Target, bacterial large ribosomal subunit protein uL22: MEAKAVARYIRMAPRKSRVIVDLIRGKYVDEAMETLRFTGRRAAGPVQKVLASAIANAKVKFDAKVDILYIKEAFVDKGPTLRRFMPRAMGRATRINKMTSHITVVVAERQ
Starting binder, a nanobody: EVQLVESGGGLVQPGGSLRLSCAASDYTSSISTTGWYRQAPGKGREFVAAILRAGLTFYADSVKGRFTISRDNSKNTVYLQMNSLRAEDTAVYYCAASLRRNRNKDYWGQGTQVTVSS

Residues are numbered sequentially along each chain as shown, so the nanobody's numbers follow no antibody scheme. The structures and the verdicts below are all computed; no assay has tested any of these designs.

The site on the target combines helical residues (V29, D30, E31, M33, E34, R37, Q48, A52, I55 and K59) with loop residues (Y28, K65, V66, D67 and I68). It therefore offers a greasy patch, built largely from V29, M33, A52, I55 and V66, beside a cluster of acids: D30, E31, E34 and D67. The nanobody meets it with its three CDR loops and framework residue F47, which packs against target K59. Each mutant below is compared with the best design so far, which at first is the starting binder.

## T33I + A54G

What happens if CDR1 trades a small polar residue for a greasy one, T33I, while CDR2 loses a methyl group, A54G?

This mutant is predicted to bind much more weakly, so the start remains the best design so far. In it, T33 hydrogen-bonds to target D67 and packs against it, while A54 sits on target M33 and E34 and makes a backbone hydrogen bond to target R37. The mutant has no reliable modelled placement, so its new contacts can't be read. Isoleucine cannot replace the side-chain hydrogen bond, which may contribute, but the two mutations are not separated here.

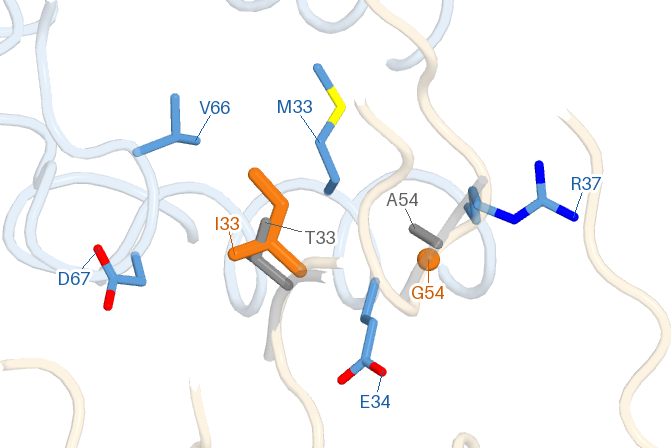
Close-up of T33I and A54G, with old side chains in gray, new ones in orange, and target residues M33, E34, R37, V66 and D67 in blue. The close-ups each come from a single predicted structure, whose polar contacts are dashed; some don't hold up in repeat predictions, and the text doesn't count them.

## R100H

Can histidine stand in for arginine at position 100, in CDR3?

The mutation is predicted to be very harmful, and it is not kept. R100 forms salt bridges with two target acids, D30 and E34. With histidine, the model finds no placement it can trust. Histidine is shorter and often uncharged near neutral pH, so it is probably a poor partner for two acids. This mutation was made alone, so the loss belongs to it.

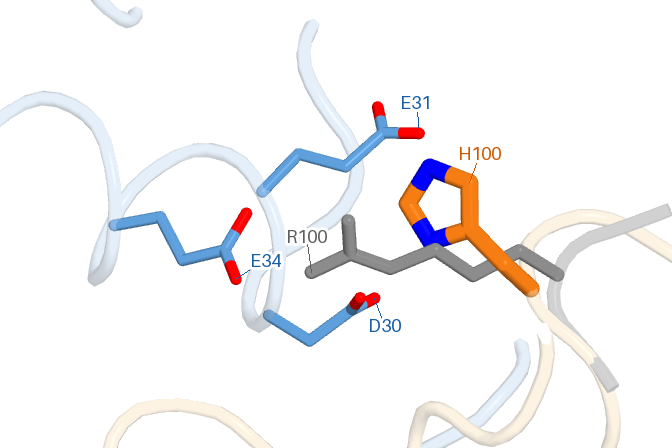
Close-up of R100H, with the variant laid onto the earlier design's pose and target residues D30, E31 and E34 shown.

## A54G + L56R

What if CDR2 takes glycine at position 54 and, two residues on, a long charged side chain in place of a greasy one, L56R?

Predicted affinity falls sharply, and both mutations are dropped. L56 packs on target M33 and A52, while A54 has the contacts with M33, E34 and R37 already described. The mutant yields no dependable pose. A positive charge is likely to sit badly against methionine and alanine, though A54G may share the blame: this is its second appearance in a mutant that fares very poorly.

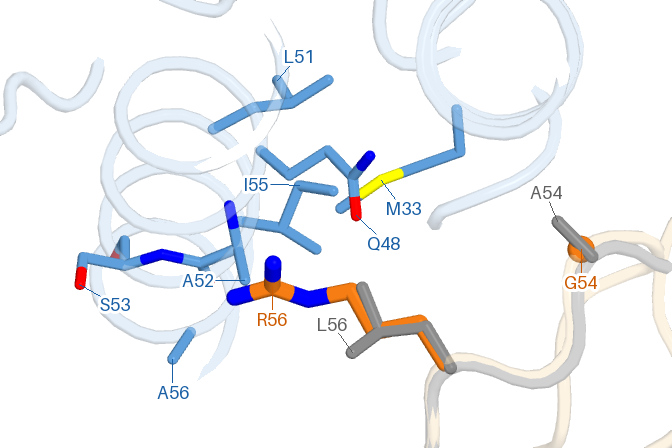
Close-up of A54G and L56R, with the variant laid onto the earlier design's pose and target residues M33, Q48, L51, A52, S53, I55 and A56 shown.

## S29D + L56F

Does position 56 gain from a larger, aromatic side chain, L56F, when S29D adds a negative charge in CDR1?

The predicted effect is positive, and both mutations are carried forward. F56 still packs on target M33, but its other contact moves from A52 to Q48. Residue 29 has no steady contact with the target, either as serine or as aspartate. The visible change is therefore at position 56, where phenylalanine's larger surface may help, but the pair was tested together and the credit remains open.

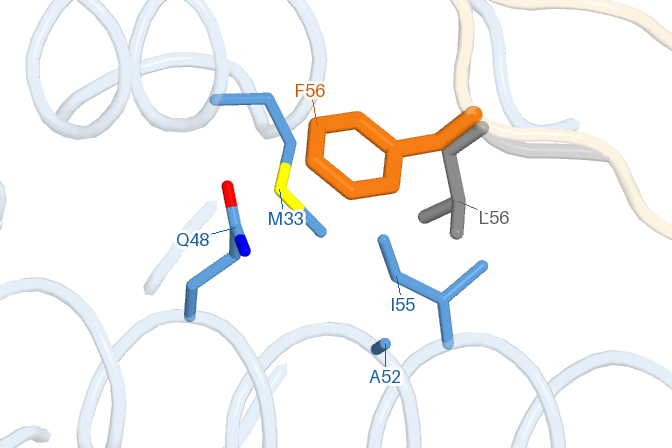
Close-up of L56F, with target residues M33, Q48, A52 and I55 shown.

## S32N + D106Y

What if CDR1 gets a slightly longer polar residue, S32N, and CDR3 swaps an acid for a tyrosine, D106Y?

This mutant is predicted to bind more weakly, and the best design so far stands. N32 keeps the hydrogen bond to target D67 and adds packing on D30. D106 had a salt bridge with target K65 but also sat near D67, a like charge. Y106 packs on both residues and hydrogen-bonds to D67. The lost salt bridge may matter, yet the contacts gained elsewhere leave the result only partly explained.

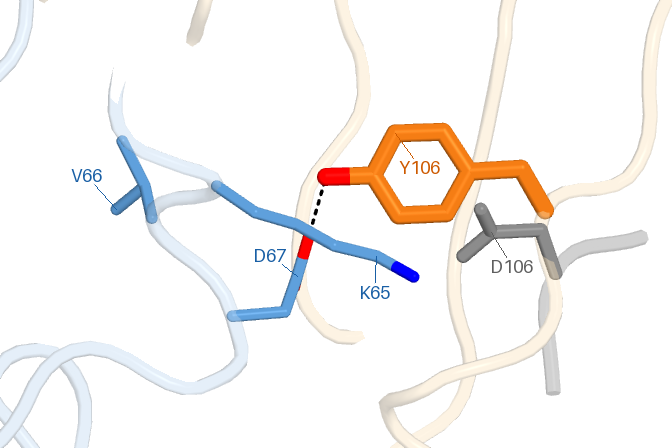
Close-up of D106Y, with target residues K65, V66 and D67 shown.

## S98F + N104Q

Can CDR3 accept a bulky aromatic at position 98, S98F, together with a longer amide, N104Q?

The pair is predicted to be very harmful, and neither mutation is kept. S98 hydrogen-bonds to target D67 and packs on it; N104 only brushes target K65 and I68. The model gives the mutant no trustworthy position on the target. Phenylalanine is far larger than serine and cannot make its side-chain hydrogen bond, so S98F is the likelier culprit, though this mutant alone doesn't prove it.

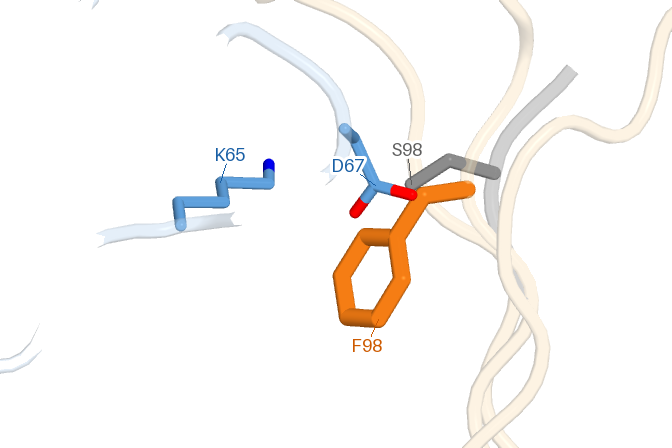
Close-up of S98F, with the variant laid onto the earlier design's pose and target residues K65 and D67 shown.

## F58L + D106R

What follows from replacing an aromatic with a smaller greasy residue in CDR2, F58L, and reversing a charge in CDR3, D106R?

This mutant is predicted to bind more tightly and becomes the best design so far. F58 packed on target I55 alone; L58 reaches both I55 and V66, and neighboring F56 now packs on I55 too. At position 106, the salt bridge with target K65 gives way to one with D67. Turning a like-charge clash into an attraction is a plausible source of the gain, but the mutations share the credit. S32 loses its hydrogen bond to D67 along the way.

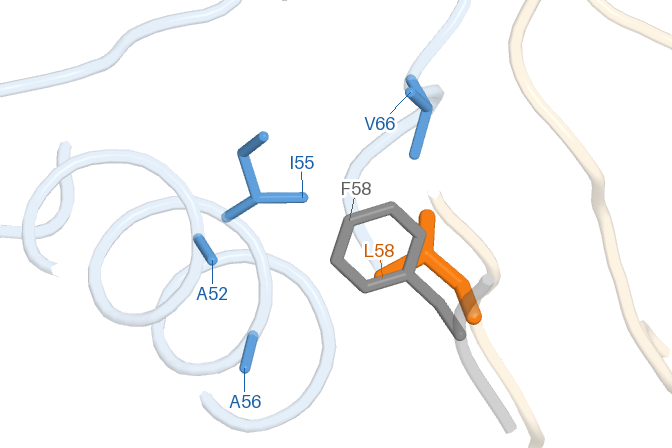
Close-up of F58L, with target residues A52, I55, A56 and V66 shown.

## R53D + R106K

Does it matter if CDR2 reverses a charge, R53D, while CDR3 keeps its positive charge on a different side chain, R106K?

Predicted affinity falls, so both arginines stay. R53 forms a salt bridge with target E34, whereas D53 packs against that same glutamate with a like charge. K106 retains the salt bridge with target D67, and T33 gains packing on D67. The repulsion at position 53 is the most visible fault, although a cost from R106K can't be excluded.

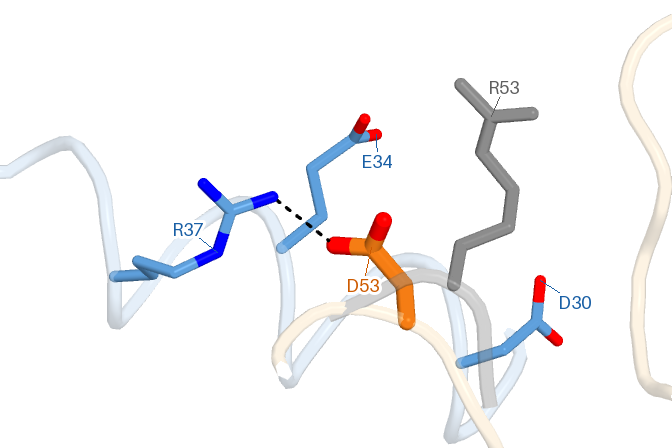
Close-up of R53D, with target residues D30, E34 and R37 shown.

## S32G + R53K

What if position 32 loses its side chain, S32G, and position 53 keeps its charge as lysine, R53K?

The pair is predicted to be harmless: affinity stays about level, and the best design so far is unchanged. S32 was only grazing target D30 and D67, and G32 still grazes D30. K53 makes slight contact with target E34, without the salt bridge R53 had. That bridge may therefore add little to the prediction, unless the two mutations offset each other.

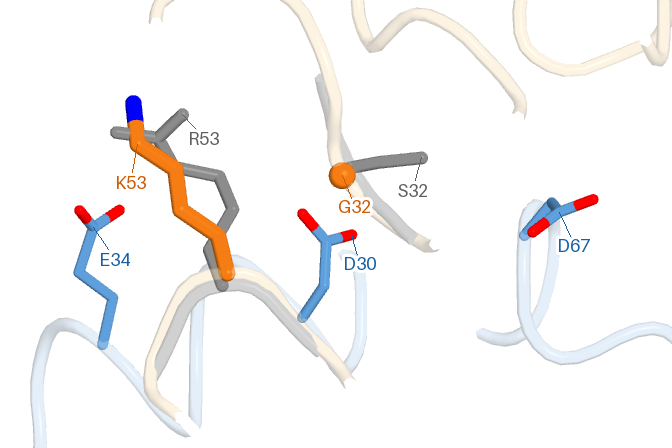
Close-up of S32G and R53K, with target residues D30, E34 and D67 shown.

## T33R + L58F

Can CDR1 use a positive charge, T33R, while position 58 returns to phenylalanine, L58F?

The predicted effect is strongly negative, and neither mutation is adopted. Yet R33 gains a salt bridge with target D67 and packs on V66 and D67, where T33 had a hydrogen bond to D67. Meanwhile F58 keeps I55 but loses V66, and F56 loses its own contact with I55. The thinner greasy contact may contribute, but so large a drop isn't fully explained by these changes.

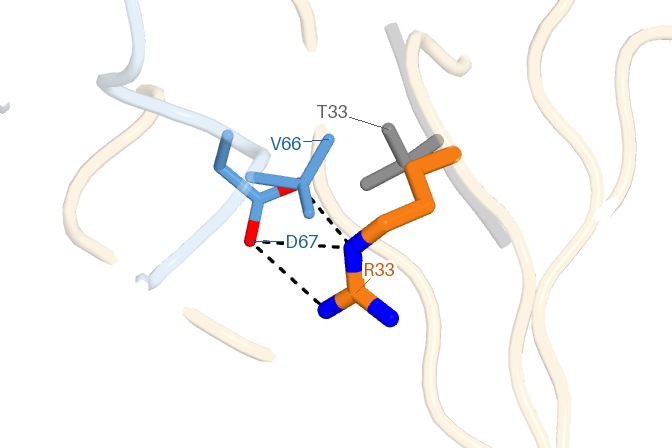
Close-up of T33R, with target residues V66 and D67 shown.

## A54E + R103Y

What if CDR2 gains an acid, A54E, and CDR3 exchanges an arginine for a tyrosine, R103Y?

This mutant is predicted to bind much more weakly, and the best design so far holds. R103 had salt bridges with target D30 and E31, a side-chain hydrogen bond to the backbone of D67, and packing on Y28 and D67. Y103 packs on D30, M33 and V66 instead. The binder settles in a different pose, with E54 packing on Y28 and E31 and its backbone bonded to E31. Losing a positive charge and adding a negative one probably suits this acidic site badly; the shares can't be divided.

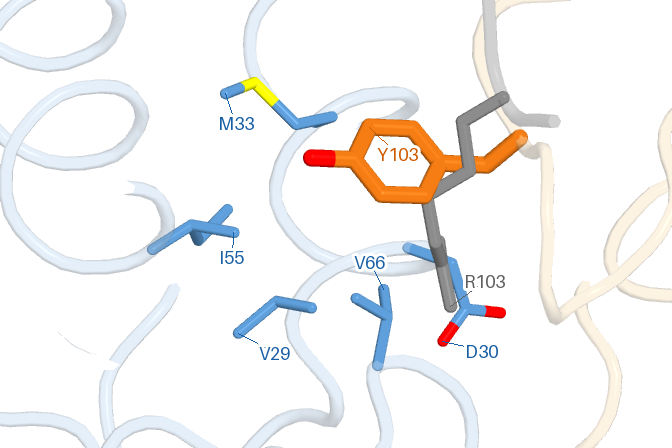
Close-up of R103Y, with the old binder laid onto the new pose and target residues V29, D30, M33, I55 and V66 shown.

## L52F

Does a larger aromatic side chain suit position 52, in CDR2?

The mutation is predicted to be helpful, and F52 joins the best design so far. L52 packed on target D30 and V66. F52 touches both and adds V29, M33 and I55, while R100 gains packing on E31. The bigger greasy surface likely covers more of the greasy patch. As L52F was made alone, the gain is its own.

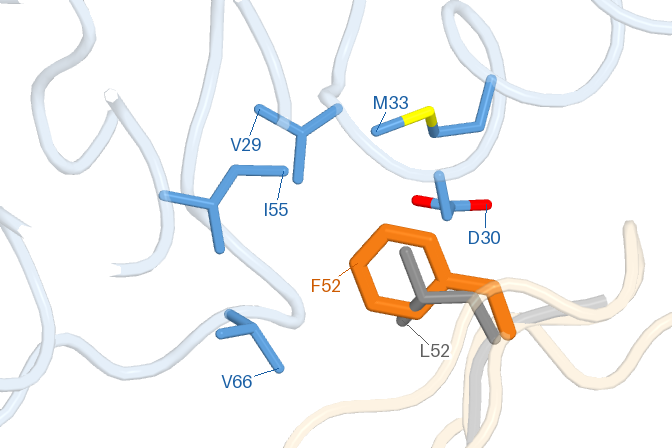
Close-up of L52F, with target residues V29, D30, M33, I55 and V66 shown.

## T33I + F56L

With F52 in place, can T33 become greasy, T33I, while F56 returns to leucine, F56L?

Predicted affinity hardly moves, and the best design so far is retained. I33 gives up the hydrogen bond to target D67 but packs on D30 and V66. L56 keeps M33 and A52 and loses I55. Elsewhere, S32 gains a hydrogen bond to D30 and packing on it, as F52 loses V66 and R100 loses E31. Gains and losses may roughly cancel.

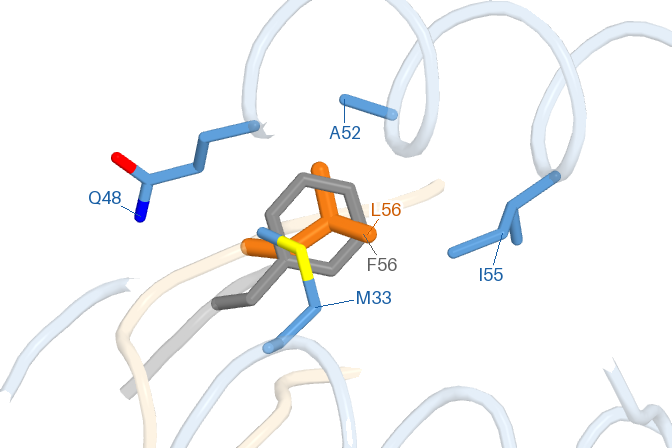
Close-up of F56L, with target residues M33, Q48, A52 and I55 shown.

## S32Y

Would a large aromatic that can still hydrogen-bond improve on serine at position 32?

The mutation is predicted to be very harmful, and serine stays. On paper Y32 looks richer: it packs on target D30 and D67 and hydrogen-bonds to D67, including its backbone, where S32 had one hydrogen bond to D67. The only listed loss is R100's packing on E31. The contacts don't explain the drop; tyrosine's much greater size may be the problem.

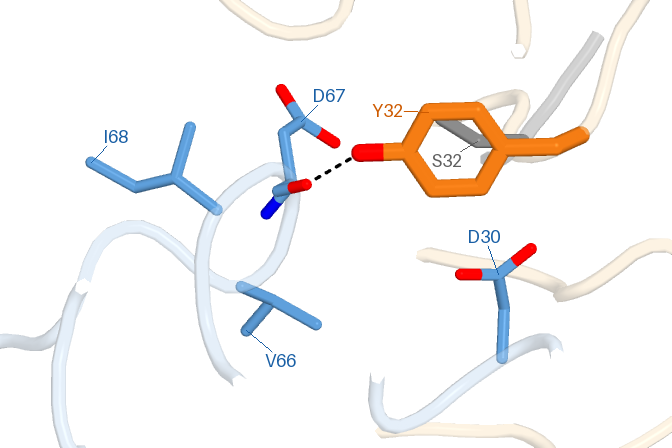
Close-up of S32Y, with target residues D30, V66, D67 and I68 shown.

## F56L + R106D

What if F56L is paired with a return to the acid at position 106, R106D?

The predicted effect is strongly negative, and both mutations are rejected. F56 packs on target M33, A52 and I55; R106 holds a salt bridge with D67. No credible pose emerges for the mutant. F56L was nearly neutral alongside T33I, so suspicion leans toward R106D, which puts a negative charge where one faces D67, but that remains an inference.

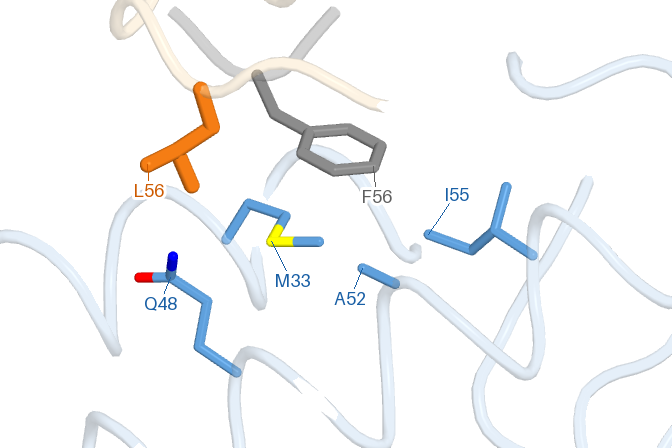
Close-up of F56L, with target residues M33, Q48, A52 and I55 shown.

## A54P

Can position 54 take proline, a slightly larger and more rigid residue?

This mutant is predicted to bind much more weakly, and alanine is kept. P54 preserves the old contacts with target M33 and E34 and the backbone hydrogen bond to R37, and even packs on R37. R53 gains packing on E34, while F52 loses I55 and R100 loses E31. Those small losses hardly account for the fall. Proline's rigidity may strain the loop, but the contacts cannot show it.

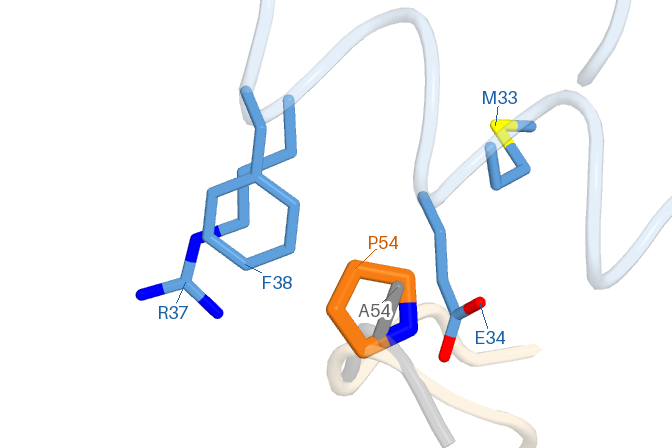
Close-up of A54P, with target residues M33, E34, R37 and F38 shown.

## N104G + R106D

Does the acid at position 106 fare differently when its CDR3 neighbor is glycine, N104G?

Predicted affinity falls, and neither mutation is kept. G104 makes a backbone hydrogen bond to target D67, where N104 only skimmed I68. But D106 loses the salt bridge and faces D67 with a like charge. The pose shifts: T33 loses its bond to D67, and F56 trades A52 and I55 for R37. S32 gains packing on D30, and Y37 a hydrogen bond to K59. Repulsion at D67 is a reasonable suspect, though not an isolated one.

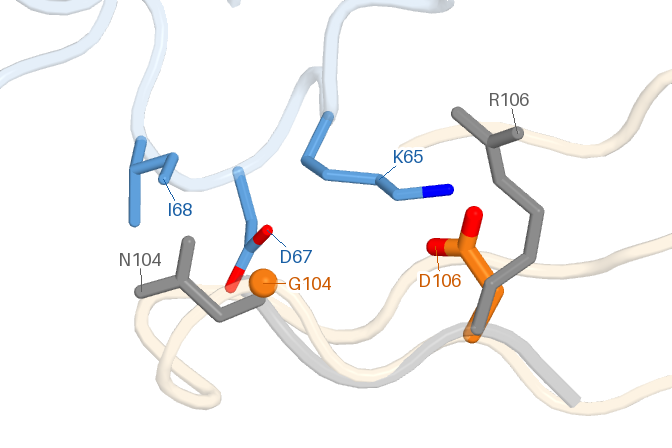
Close-up of N104G and R106D, with the old binder laid onto the new pose and target residues K65, D67 and I68 shown.

## F52L + N104D

What if F52 goes back to leucine, F52L, and CDR3 gains an acid, N104D?

This mutant is predicted to bind more weakly, so F52 and N104 remain. L52 packs only on target D30, losing V29, M33, I55 and V66, and R100 loses its packing on E31. Residue 104 just grazes I68 before and after. The shrunken greasy contact fits the gain seen when L52F was made alone, although N104D could add a cost.

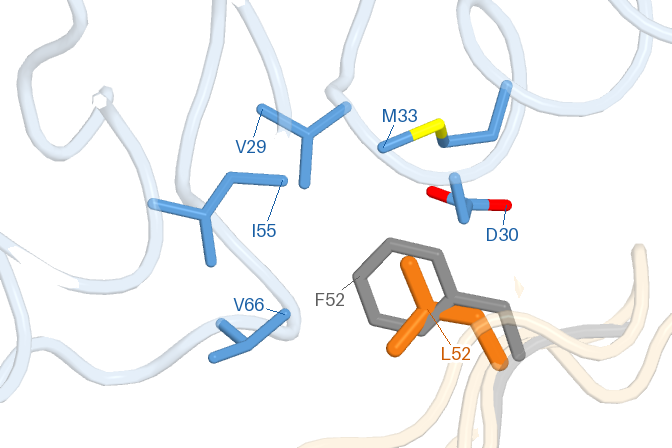
Close-up of F52L, with target residues V29, D30, M33, I55 and V66 shown.

## What this target wants from a binder

The overall best design carries S29D, L52F, L56F, F58L and D106R, and is predicted to bind far more tightly than the start.

Best design: EVQLVESGGGLVQPGGSLRLSCAASDYTDSISTTGWYRQAPGKGREFVAAIFRAGFTLYADSVKGRFTISRDNSKNTVYLQMNSLRAEDTAVYYCAASLRRNRNKRYWGQGTQVTVSS

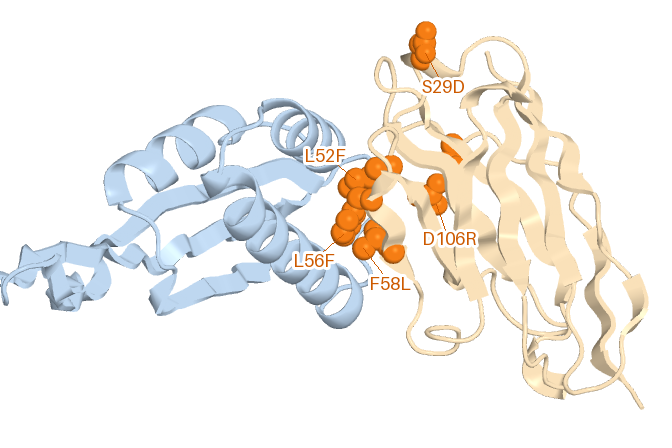
The whole final complex, with the target in pale blue, the binder in pale orange, and the side chains that differ from the start as orange spheres.

The predictions favor a greasy CDR2 face against target V29, M33, A52, I55 and V66. Position 52 has the clearest lesson: a large aromatic, phenylalanine, beats leucine. Position 56 appears to want a greasy residue, with phenylalanine or leucine both tolerable and arginine suspect. Leucine at 58 appears in a better mutant and phenylalanine in a much worse one, each time with a partner mutation.

Around the acids, positive charge is favored in CDR3. R100 should stay arginine, as its solo change to histidine shows. R103 probably should too, though it was tested only alongside A54E. At 106, arginine facing D67 looks best; aspartate accompanies weaker predicted binding both times it returns, and tyrosine and lysine also came in weaker pairs. More charge is not always better, since T33R came with a large loss despite its new salt bridge. At 53, lysine seems tolerable and aspartate doubtful.

Small residues suit the tight spots. Position 54 favors alanine: proline alone is very harmful, and glycine and glutamate appear only in mutants that fare very poorly. Position 32 favors something small, with tyrosine clearly disfavored, and S98 is best left as serine until phenylalanine is tested alone. What to avoid, then, is acid facing D67 or E34, bulk at 32 or 54, and trust in contact lists alone: S32Y and A54P kept or gained contacts and still fell far.